# Reshaping a nanobody against a Psychrobacter peptidase C51 domain

The starting design was a 122-residue nanobody that met its target, a peptidase C51 domain-containing protein from Psychrobacter, with all three CDR loops. All structures and binding effects described here come from computation rather than experiment. Residues are numbered sequentially along each chain, not by an antibody scheme.

Target sequence: MSYEQHQQQASRVPDRNSAPAIAAANASRVALSRSSGYCARYVRKALQSAGYKFTPNPSAYQYASRGTLAQAGFTKISNDMEPQVGDVVVYNRTSSRPHGHIQIFDGNDWVSDFRQNSISPYSGTYSYTTWRDSQYVDDASDRGIYLAMADK

Starting nanobody: EVQLQASGGGLVQAGGSLRLSCAASGSVSKIWETAWYRQSPGKERELVAKSYGRRQTYADSVKGRFTISNDAAKNTVDLQMNSLKPEDTAVYYCNAGATIRAGDTSILSQVWGQGTQVTVSS

Predicted structure:
Amino acid sequence: MSYEQHQQQASRVPDRNSAPAIAAANASRVALSRSSGYCARYVRKALQSAGYKFTPNPSAYQYASRGTLAQAGFTKISNDMEPQVGDVVVYNRTSSRPHGHIQIFDGNDWVSDFRQNSISPYSGTYSYTTWRDSQYVDDASDRGIYLAMADK
Amino acid sequence: EVQLQASGGGLVQAGGSLRLSCAASGSVSKIWETAWYRQSPGKERELVAKSYGRRQTYADSVKGRFTISNDAAKNTVDLQMNSLKPEDTAVYYCNAGATIRAGDTSILSQVWGQGTQVTVSS
């Protein structure tokens, strides 16, 4: 199998020394037991500690809407995919939550400024996007569903 | 329209068992978390069991007797209720945190099912 074909295999999973695993572990280590309202700061610090480079945003939703996660080397994937260590979810803003929300998967839990006991940190309905480090994206399954939805 | 359908309720004697099932229909593309709640007349709806990721949590009153699980073959979330007691009599509701396809977008929402009656006689 060629080097390019190897990079596209669906079974490519981050090991514990990879950037996504380091970011997730660092986020998990410092997560609070309850929300502090600083999800973007906590996830930003976790991503930066793993070596991701980007221009920080003051609001969580901007990490998707301003292309910040793409700048950092993440690819938007289908929201239906099983979560993988280091995946980042960005919730869009609402009238009651004007900054949105951002969280990272540690292999067991979604983590922001706190360890969540639910995929959605707050009540209500949110549009959202899911992002994976581009080195771990399988074009045949992960990106294909997203591209079809985005074109519409 | 997104709907959950809860089924499996009925009348059972104390000490008996029932299995409730909850199935999603409509535009649901993925279920991330599930829960069962119950409500007796004149009381507040209470959480009975919740499944999120690999964790399950239970109300103290049902621990060791009730088990929440996924049935991948039927695409349902089930609540196995063993050693039933008269105080378990209630309307049982399922709830799911689900991704829903809404036109061009995906949204995360909490979706409720219609209730199913469980009656435990002594």
């Amino acid at each position: 199998m060629s080097y390019e074909q190897h990079q596209q295999q669906a079974s490519r999973v981050p090991d514990r020394n990879s950037a996504p695993a380091i970011a997730a572990a660092n986020a998990s280590r410092v997560a609070l037991s309850r929300s502090s309202g600083y999800c973007a700061r906590y996830v930003r610090k976790a991503l930066q500690s793993a070596g991701y480079k980007f221009t920080p945003n003051p609001s969580a939703y901007q990490y998707a809407s301003r292309g910040t996660l793409a700048q950092a080397g993440f690819t938007k994937i289908s929201n239906d995919m099983e979560p993988q260590v280091g995946d980042v979810v960005v919730y869009n803003r609402t009238s009651s939550r004007p900054h949105g929300h951002i969280q990272i998967f540690d292999g067991n839990d979604w983590v922001s400024d706190f360890r969540q006991n639910s995929i959605s940190p707050y009540s209500g309905t949110y549009s959202y996007t899911t992002w994976r480090d581009s080195q771990y994206v399988d074009d045949a399954s992960d990106r294909g569903i997203y591209l079809a939805m985005a074109d519409k | 329209e997104v709907q959950l359908q809860a089924s499996g309720g009925g009348l059972v004697q104390a000490g008996g068992s029932l299995r409730l099932s909850c199935a999603a229909s409509g535009s649901v593309s993925k279920i991330w978390e599930t829960a069962w709640y119950r409500q007796s007349p004149g009381k507040e709806r209470e959480l009975v069991a919740k499944s999120y990721g690999r964790r399950q949590t239970y109300a103290d009153s049902v621990k060791g007797r009730f088990t929440i699980s996924n049935d991948a073959a039927k695409n349902t979330v089930d609540l196995q209720m063993n050693s039933l007691k008269p105080e378990d009599t209630a309307v049982y509701y399922c709830n799911a945190g689900a991704t829903i396809r809404a036109g061009d977008t995906s949204i995360l929402s909490q979706v409720w099912g219609q209730g199913t009656q469980v009656t435990v006689s002594s």

In CDR1, Ser29 and Lys30 faced the target's acidic Asp80 and Glu82, Trp32 rested on its Pro83 and Ile119, and Glu33 hydrogen-bonded to its Ser118. CDR2 lay beside target Asn117, with Arg55 forming a salt bridge to target Asp109. CDR3 ran along the target's strand from Tyr126 to Tyr128.

## The center of the interface and its CDR2 edge

For the first variant, Ser29Pro/Glu33Arg/Leu108Ile, the predicted change in binding was a large decrease. Ser29 and Glu33 had supplied hydrogen bonds, and Leu108 had nestled among target Tyr91, Ile119, Ser120 and Tyr128. The variant could not be placed reliably on the target, so its contacts were unknown. A lost hydroxyl, a reversed charge or altered branching could each have contributed.

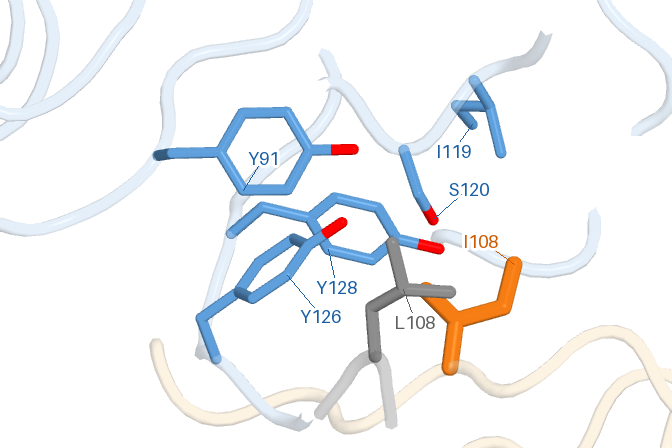
Leu108Ile near target Tyr91, Ile119 and Tyr128, with the old side chain in gray, the new one in orange and target residues in blue. In every panel, a dashed line is a polar contact in that particular model; the text follows the consensus of the predictions, so the two can differ.

Swapping in Tyr52Ser left the nanobody about as good a predicted binder as the start. The tyrosine had lain against target Asn117, Ser118 and Ile119 and hydrogen-bonded to the backbone of target Trp110 and Ser118. Serine only grazed Asn117, and the binder's Arg54 lost its bond to target Asn108. The ring apparently added less than its contacts suggested. The start remained the running best.

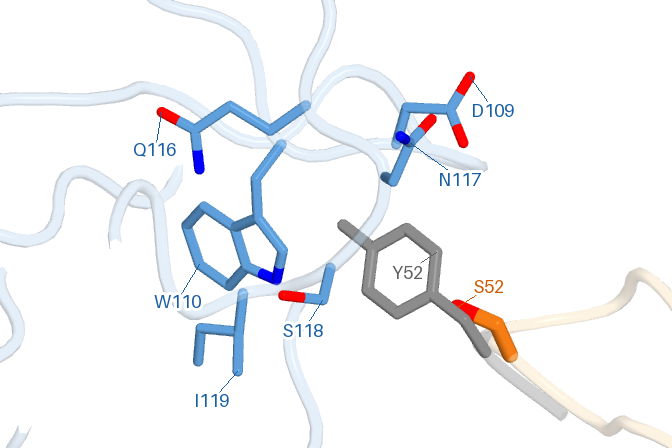
Tyr52Ser beside target Trp110, Asn117, Ser118 and Ile119.

With Gly97Leu, the modelled complex seemed more tightly bound. Glycine had made no lasting contact, whereas leucine reached target Ser120, probably filling empty space with nonpolar surface. The gain came even though the binder's Lys50 and Tyr52 lost some of their hold on target residues 117 to 119. This variant became the running best.

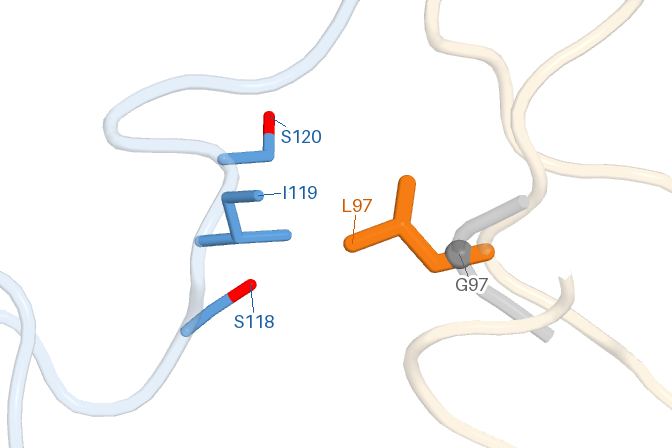
Gly97Leu next to target Ser118, Ile119 and Ser120.

## CDR3 along the target's strand

Ser106Gly seemed to leave predicted affinity intact. Glycine gave up serine's contact with target Asn79 but kept the backbone hydrogen bond to target Tyr128. Nearby, the binder's Asp104 gained a salt bridge to target Lys76 and Thr105 met target Thr129, while Ile107 slipped off the strand. These shifts may have cancelled out, and the change was not kept.

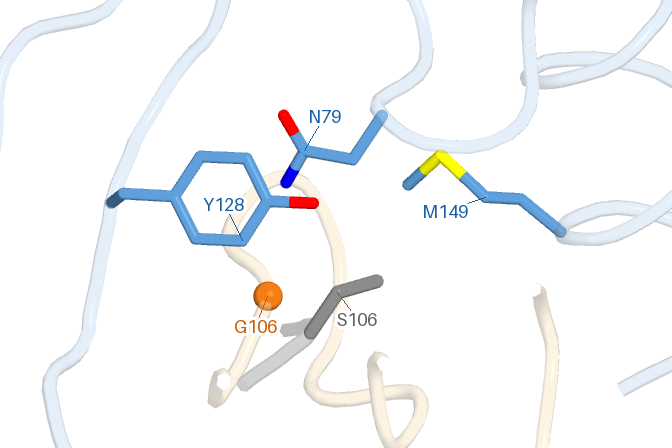
Ser106Gly with target Asn79 and Tyr128.

The computed effect of Ser109Pro was a steep drop in binding. Proline still touched target Thr125 but lost the hydrogen bond that serine had made to it. Proline also lacks a backbone NH and restricts the chain, so it may have strained the loop beside Leu108, which paired with the backbone of target Tyr126. Ser109 stayed.

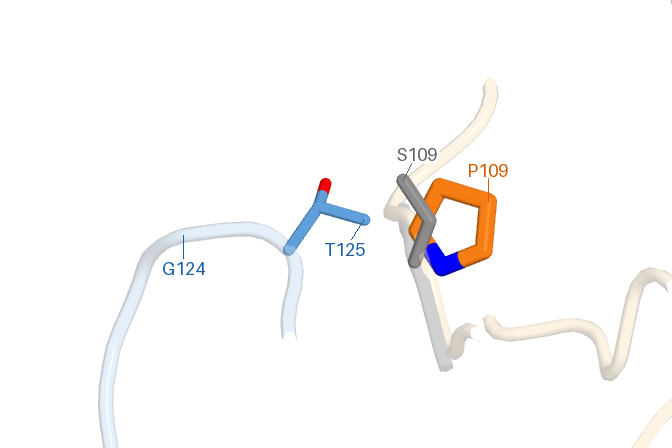
Ser109Pro against target Gly124 and Thr125.

Introducing Gly103Phe made the nanobody a weaker predicted binder, and glycine was retained. Neither residue made a lasting contact with the target, so contacts did not explain the loss. Possibly the loop needed glycine's flexibility here.

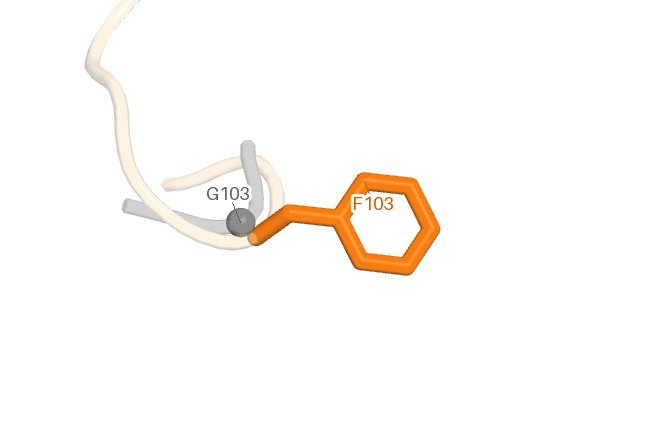
Gly103Phe, with no target residue close enough to be drawn.

With Ile107Val, the complex appeared about as tightly bound in the model. Both side chains lay against target Thr125, Tyr126 and Ser127, suggesting that isoleucine's extra carbon contributed little. The running best was unchanged.

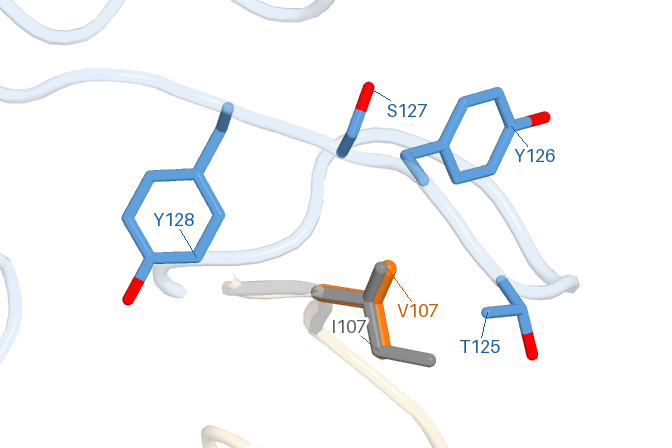
Ile107Val over target Thr125, Tyr126 and Ser127.

Thr99Asp was predicted to diminish affinity sharply and was discarded. Aspartate preserved threonine's hydrogen bond and packing with target Tyr128, but put a negative charge close to target Asp80. The binder's Leu108 also lost touch with target Ile119. Repulsion was the likely cause, showing how a change can keep a hydrogen bond and still clash with its surroundings.

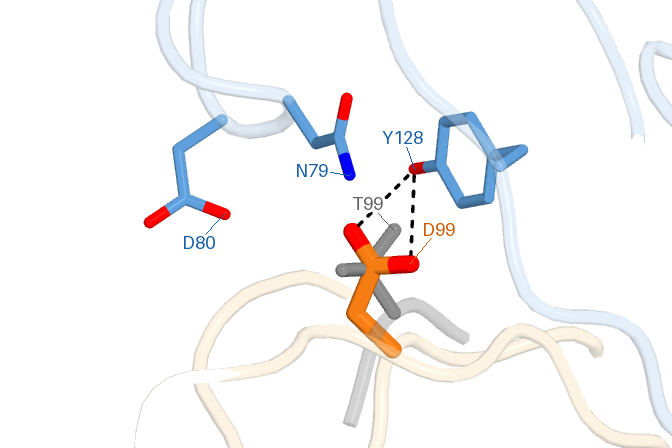
Thr99Asp near target Asn79, Asp80 and Tyr128.

## Around the target's acidic loop

For Lys30Ser/Arg101Ser/Ile107Ser, the calculation gave a large decrease in binding. Lys30 had formed a salt bridge with target Glu82, Arg101 had brushed target Met149, and Ile107 had covered part of the strand. No dependable binding arrangement emerged, and the variant was dropped. Removing positive charges near an acidic loop along with a nonpolar contact was plausibly costly, but the effects could not be separated.

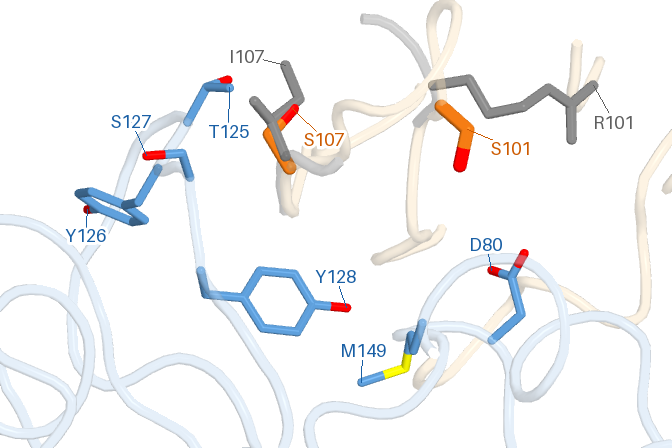
Ile107Ser and Arg101Ser with target Asp80, Thr125 to Tyr128, and Met149.

Substituting Ser29Thr/Leu97Ile/Thr99Val produced a weaker binder in the prediction. Thr29 kept the hydrogen bond to target Asp80, and Ile97 still met target Ser120. Valine, lacking a hydroxyl, lost the bond to target Tyr128 and barely reached its ring. That was the most visible loss, though it was not tested alone. New CDR2 bonds to the backbone of target Trp110 and Asn117 did not compensate, and the running best stood.

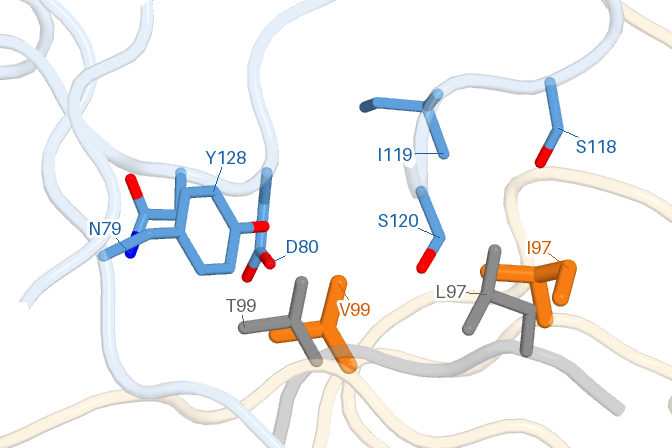
Leu97Ile and Thr99Val among target Asp80, Ser120 and Tyr128.

With Ser29Tyr/Lys30His/Arg54Thr, the modelled complex seemed far more loosely bound. Tyr29 traded the bond to target Asp80 for contact with target Lys152, and His30, shorter than lysine and mostly uncharged, lost the salt bridge to target Glu82. Thr54 gave up only a faint contact with target Asn108, while the binder's Lys50 regained its bond to target Asn117. Losing hold of the acidic loop probably mattered most. None of these changes was kept.

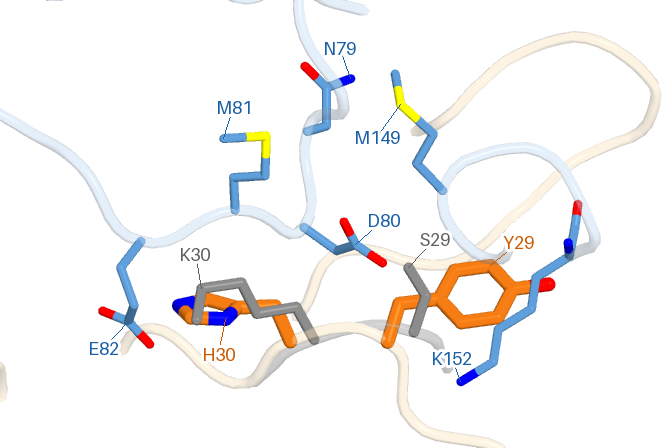
Lys30His and Ser29Tyr near target Asp80, Glu82 and Lys152.

Lys30Arg/Arg54Asn/Ser109His appeared to lower predicted affinity and was also set aside. Arg30 maintained the salt bridge to target Glu82 and bonded to the backbone of target Asp80. His109 kept a hydrogen bond to target Thr125 but no longer nestled against it, and Asn54 stayed clear of the target. Lys50 again bonded to target Asn117. With so much preserved, the contacts gave no clear explanation.

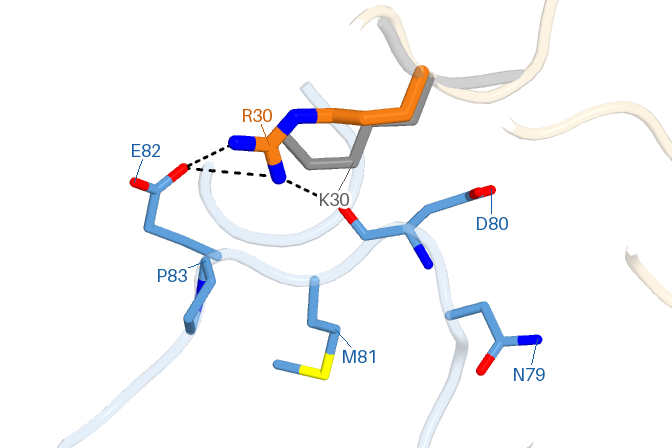
Lys30Arg beside target Asp80 and Glu82.

## The CDR2 and CDR3 flanks

The predicted change in binding for Tyr52Gln/Thr105Glu/Ser106Gly was an increase. Gln52 hydrogen-bonded to the backbone of target Asn117, which tyrosine by then only grazed. Glu105 reached target Asn92 with a hydrogen bond and rested on target Thr129, where threonine had made no lasting contact. Gly106 kept its backbone bond, and as before, Asp104 paired with target Lys76 while Ile107 loosened. Since Ser106Gly alone had been neutral, the gain probably involved one or both of the new polar side chains. All three changes entered the running best.

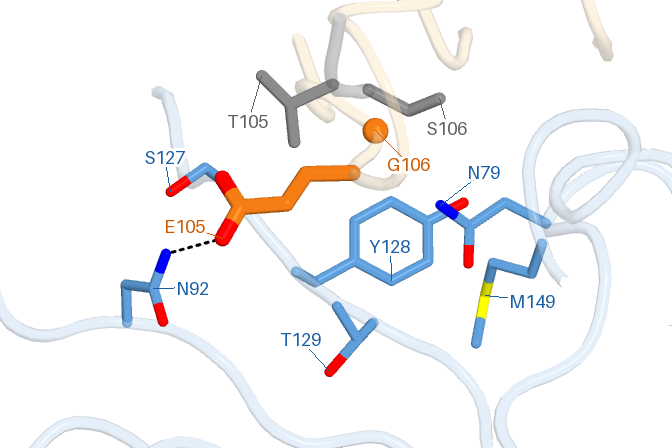
Ser106Gly and Thr105Glu near target Asn79, Asn92, Tyr128 and Thr129.

Swapping in Arg101Leu/Glu105Thr/Ile107Val left a binder expected to be weaker. Leu101 lost the salt bridge that arginine now made with target Asp80, Thr105 lost the contacts with target Asn92 and Thr129, and the binder's Asp104 parted from target Lys76. Val107 sat closer to target Thr125 and Ser127, but this apparently could not offset the polar losses. The running best was retained.

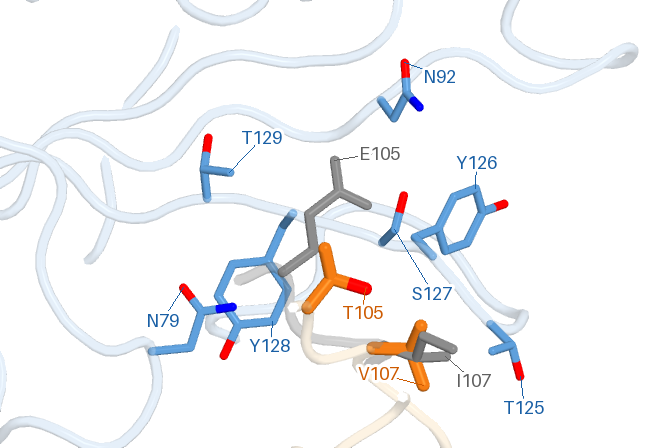
Ile107Val and Glu105Thr with target Asn92, Thr125, Ser127 and Thr129.

With Gly53Tyr/Arg54Lys/Thr99Ser, the complex seemed more tightly bound in the model. Tyr53 placed a ring against target Pro83 and Phe105, a nonpolar patch that glycine had not touched. Ser99 preserved the interactions with target Tyr128, and neither residue at position 54 engaged the target. Elsewhere, Trp32 gained a hydrogen bond to target Tyr128, Arg55 bonded to the backbone of target Asn108, and Glu33 settled against target Ser118. Leu108 lost contact with target Ile119, and Ser109 its bond to target Thr125. The new ring was a plausible source of the gain, though no variant isolated it. These changes were carried forward.

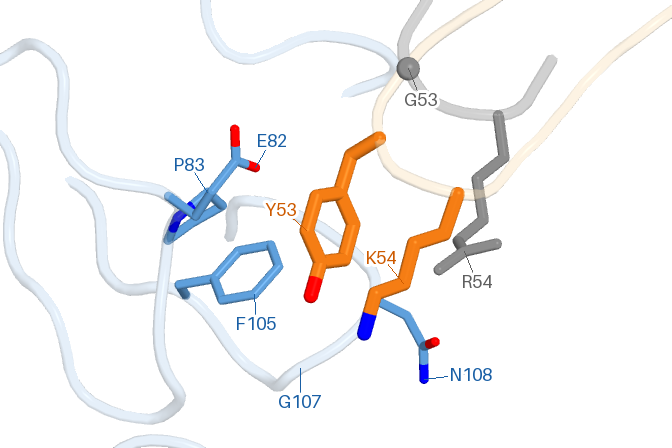
Gly53Tyr and Arg54Lys near target Pro83, Phe105 and Asn108.

## The interface as a whole

The best design overall carried Tyr52Gln/Gly53Tyr/Arg54Lys/Gly97Leu/Thr99Ser/Thr105Glu/Ser106Gly. It was predicted to bind far better than the start, with a confidently modelled interface.

Final nanobody: EVQLQASGGGLVQAGGSLRLSCAASGSVSKIWETAWYRQSPGKERELVAKSQYKRQTYADSVKGRFTISNDAAKNTVDLQMNSLKPEDTAVYYCNALASIRAGDEGILSQVWGQGTQVTVSS

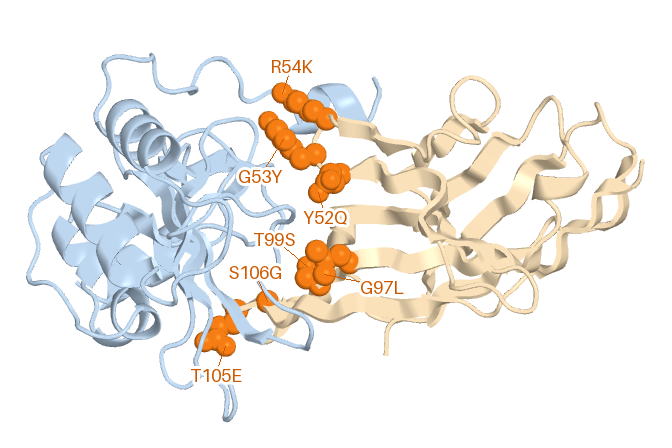
The final complex, with the target in pale blue, the binder in pale orange and side chains that differ from the start as orange spheres.

The predictions favor a nonpolar center, with the binder's Trp32 on target Pro83 and Ile119, Leu108 between target Tyr91 and Tyr128, and Leu97 against target Ser120. Leu97 was the only gain shown by a single change, while an aromatic ring at binder position 53 has support as part of a group. Binder residues 106 and 108 pair with the target's strand through their backbones, and position 99 appears to want a small hydroxyl side chain for target Tyr128.

Around that center, the predictions favor complementary polar groups: Ser29, Lys30 and Arg101 facing the target's Asp80 and Glu82, Arg55 facing its Asp109, Asp104 facing its Lys76, and Glu105 reaching its Asn92. Binder positions 52, 106 and 107 tolerate somewhat smaller side chains. The predictions argue against an acid at binder position 99, proline at 109, phenylalanine in place of Gly103, and combinations that strip positive charge from beside the target's acidic loop.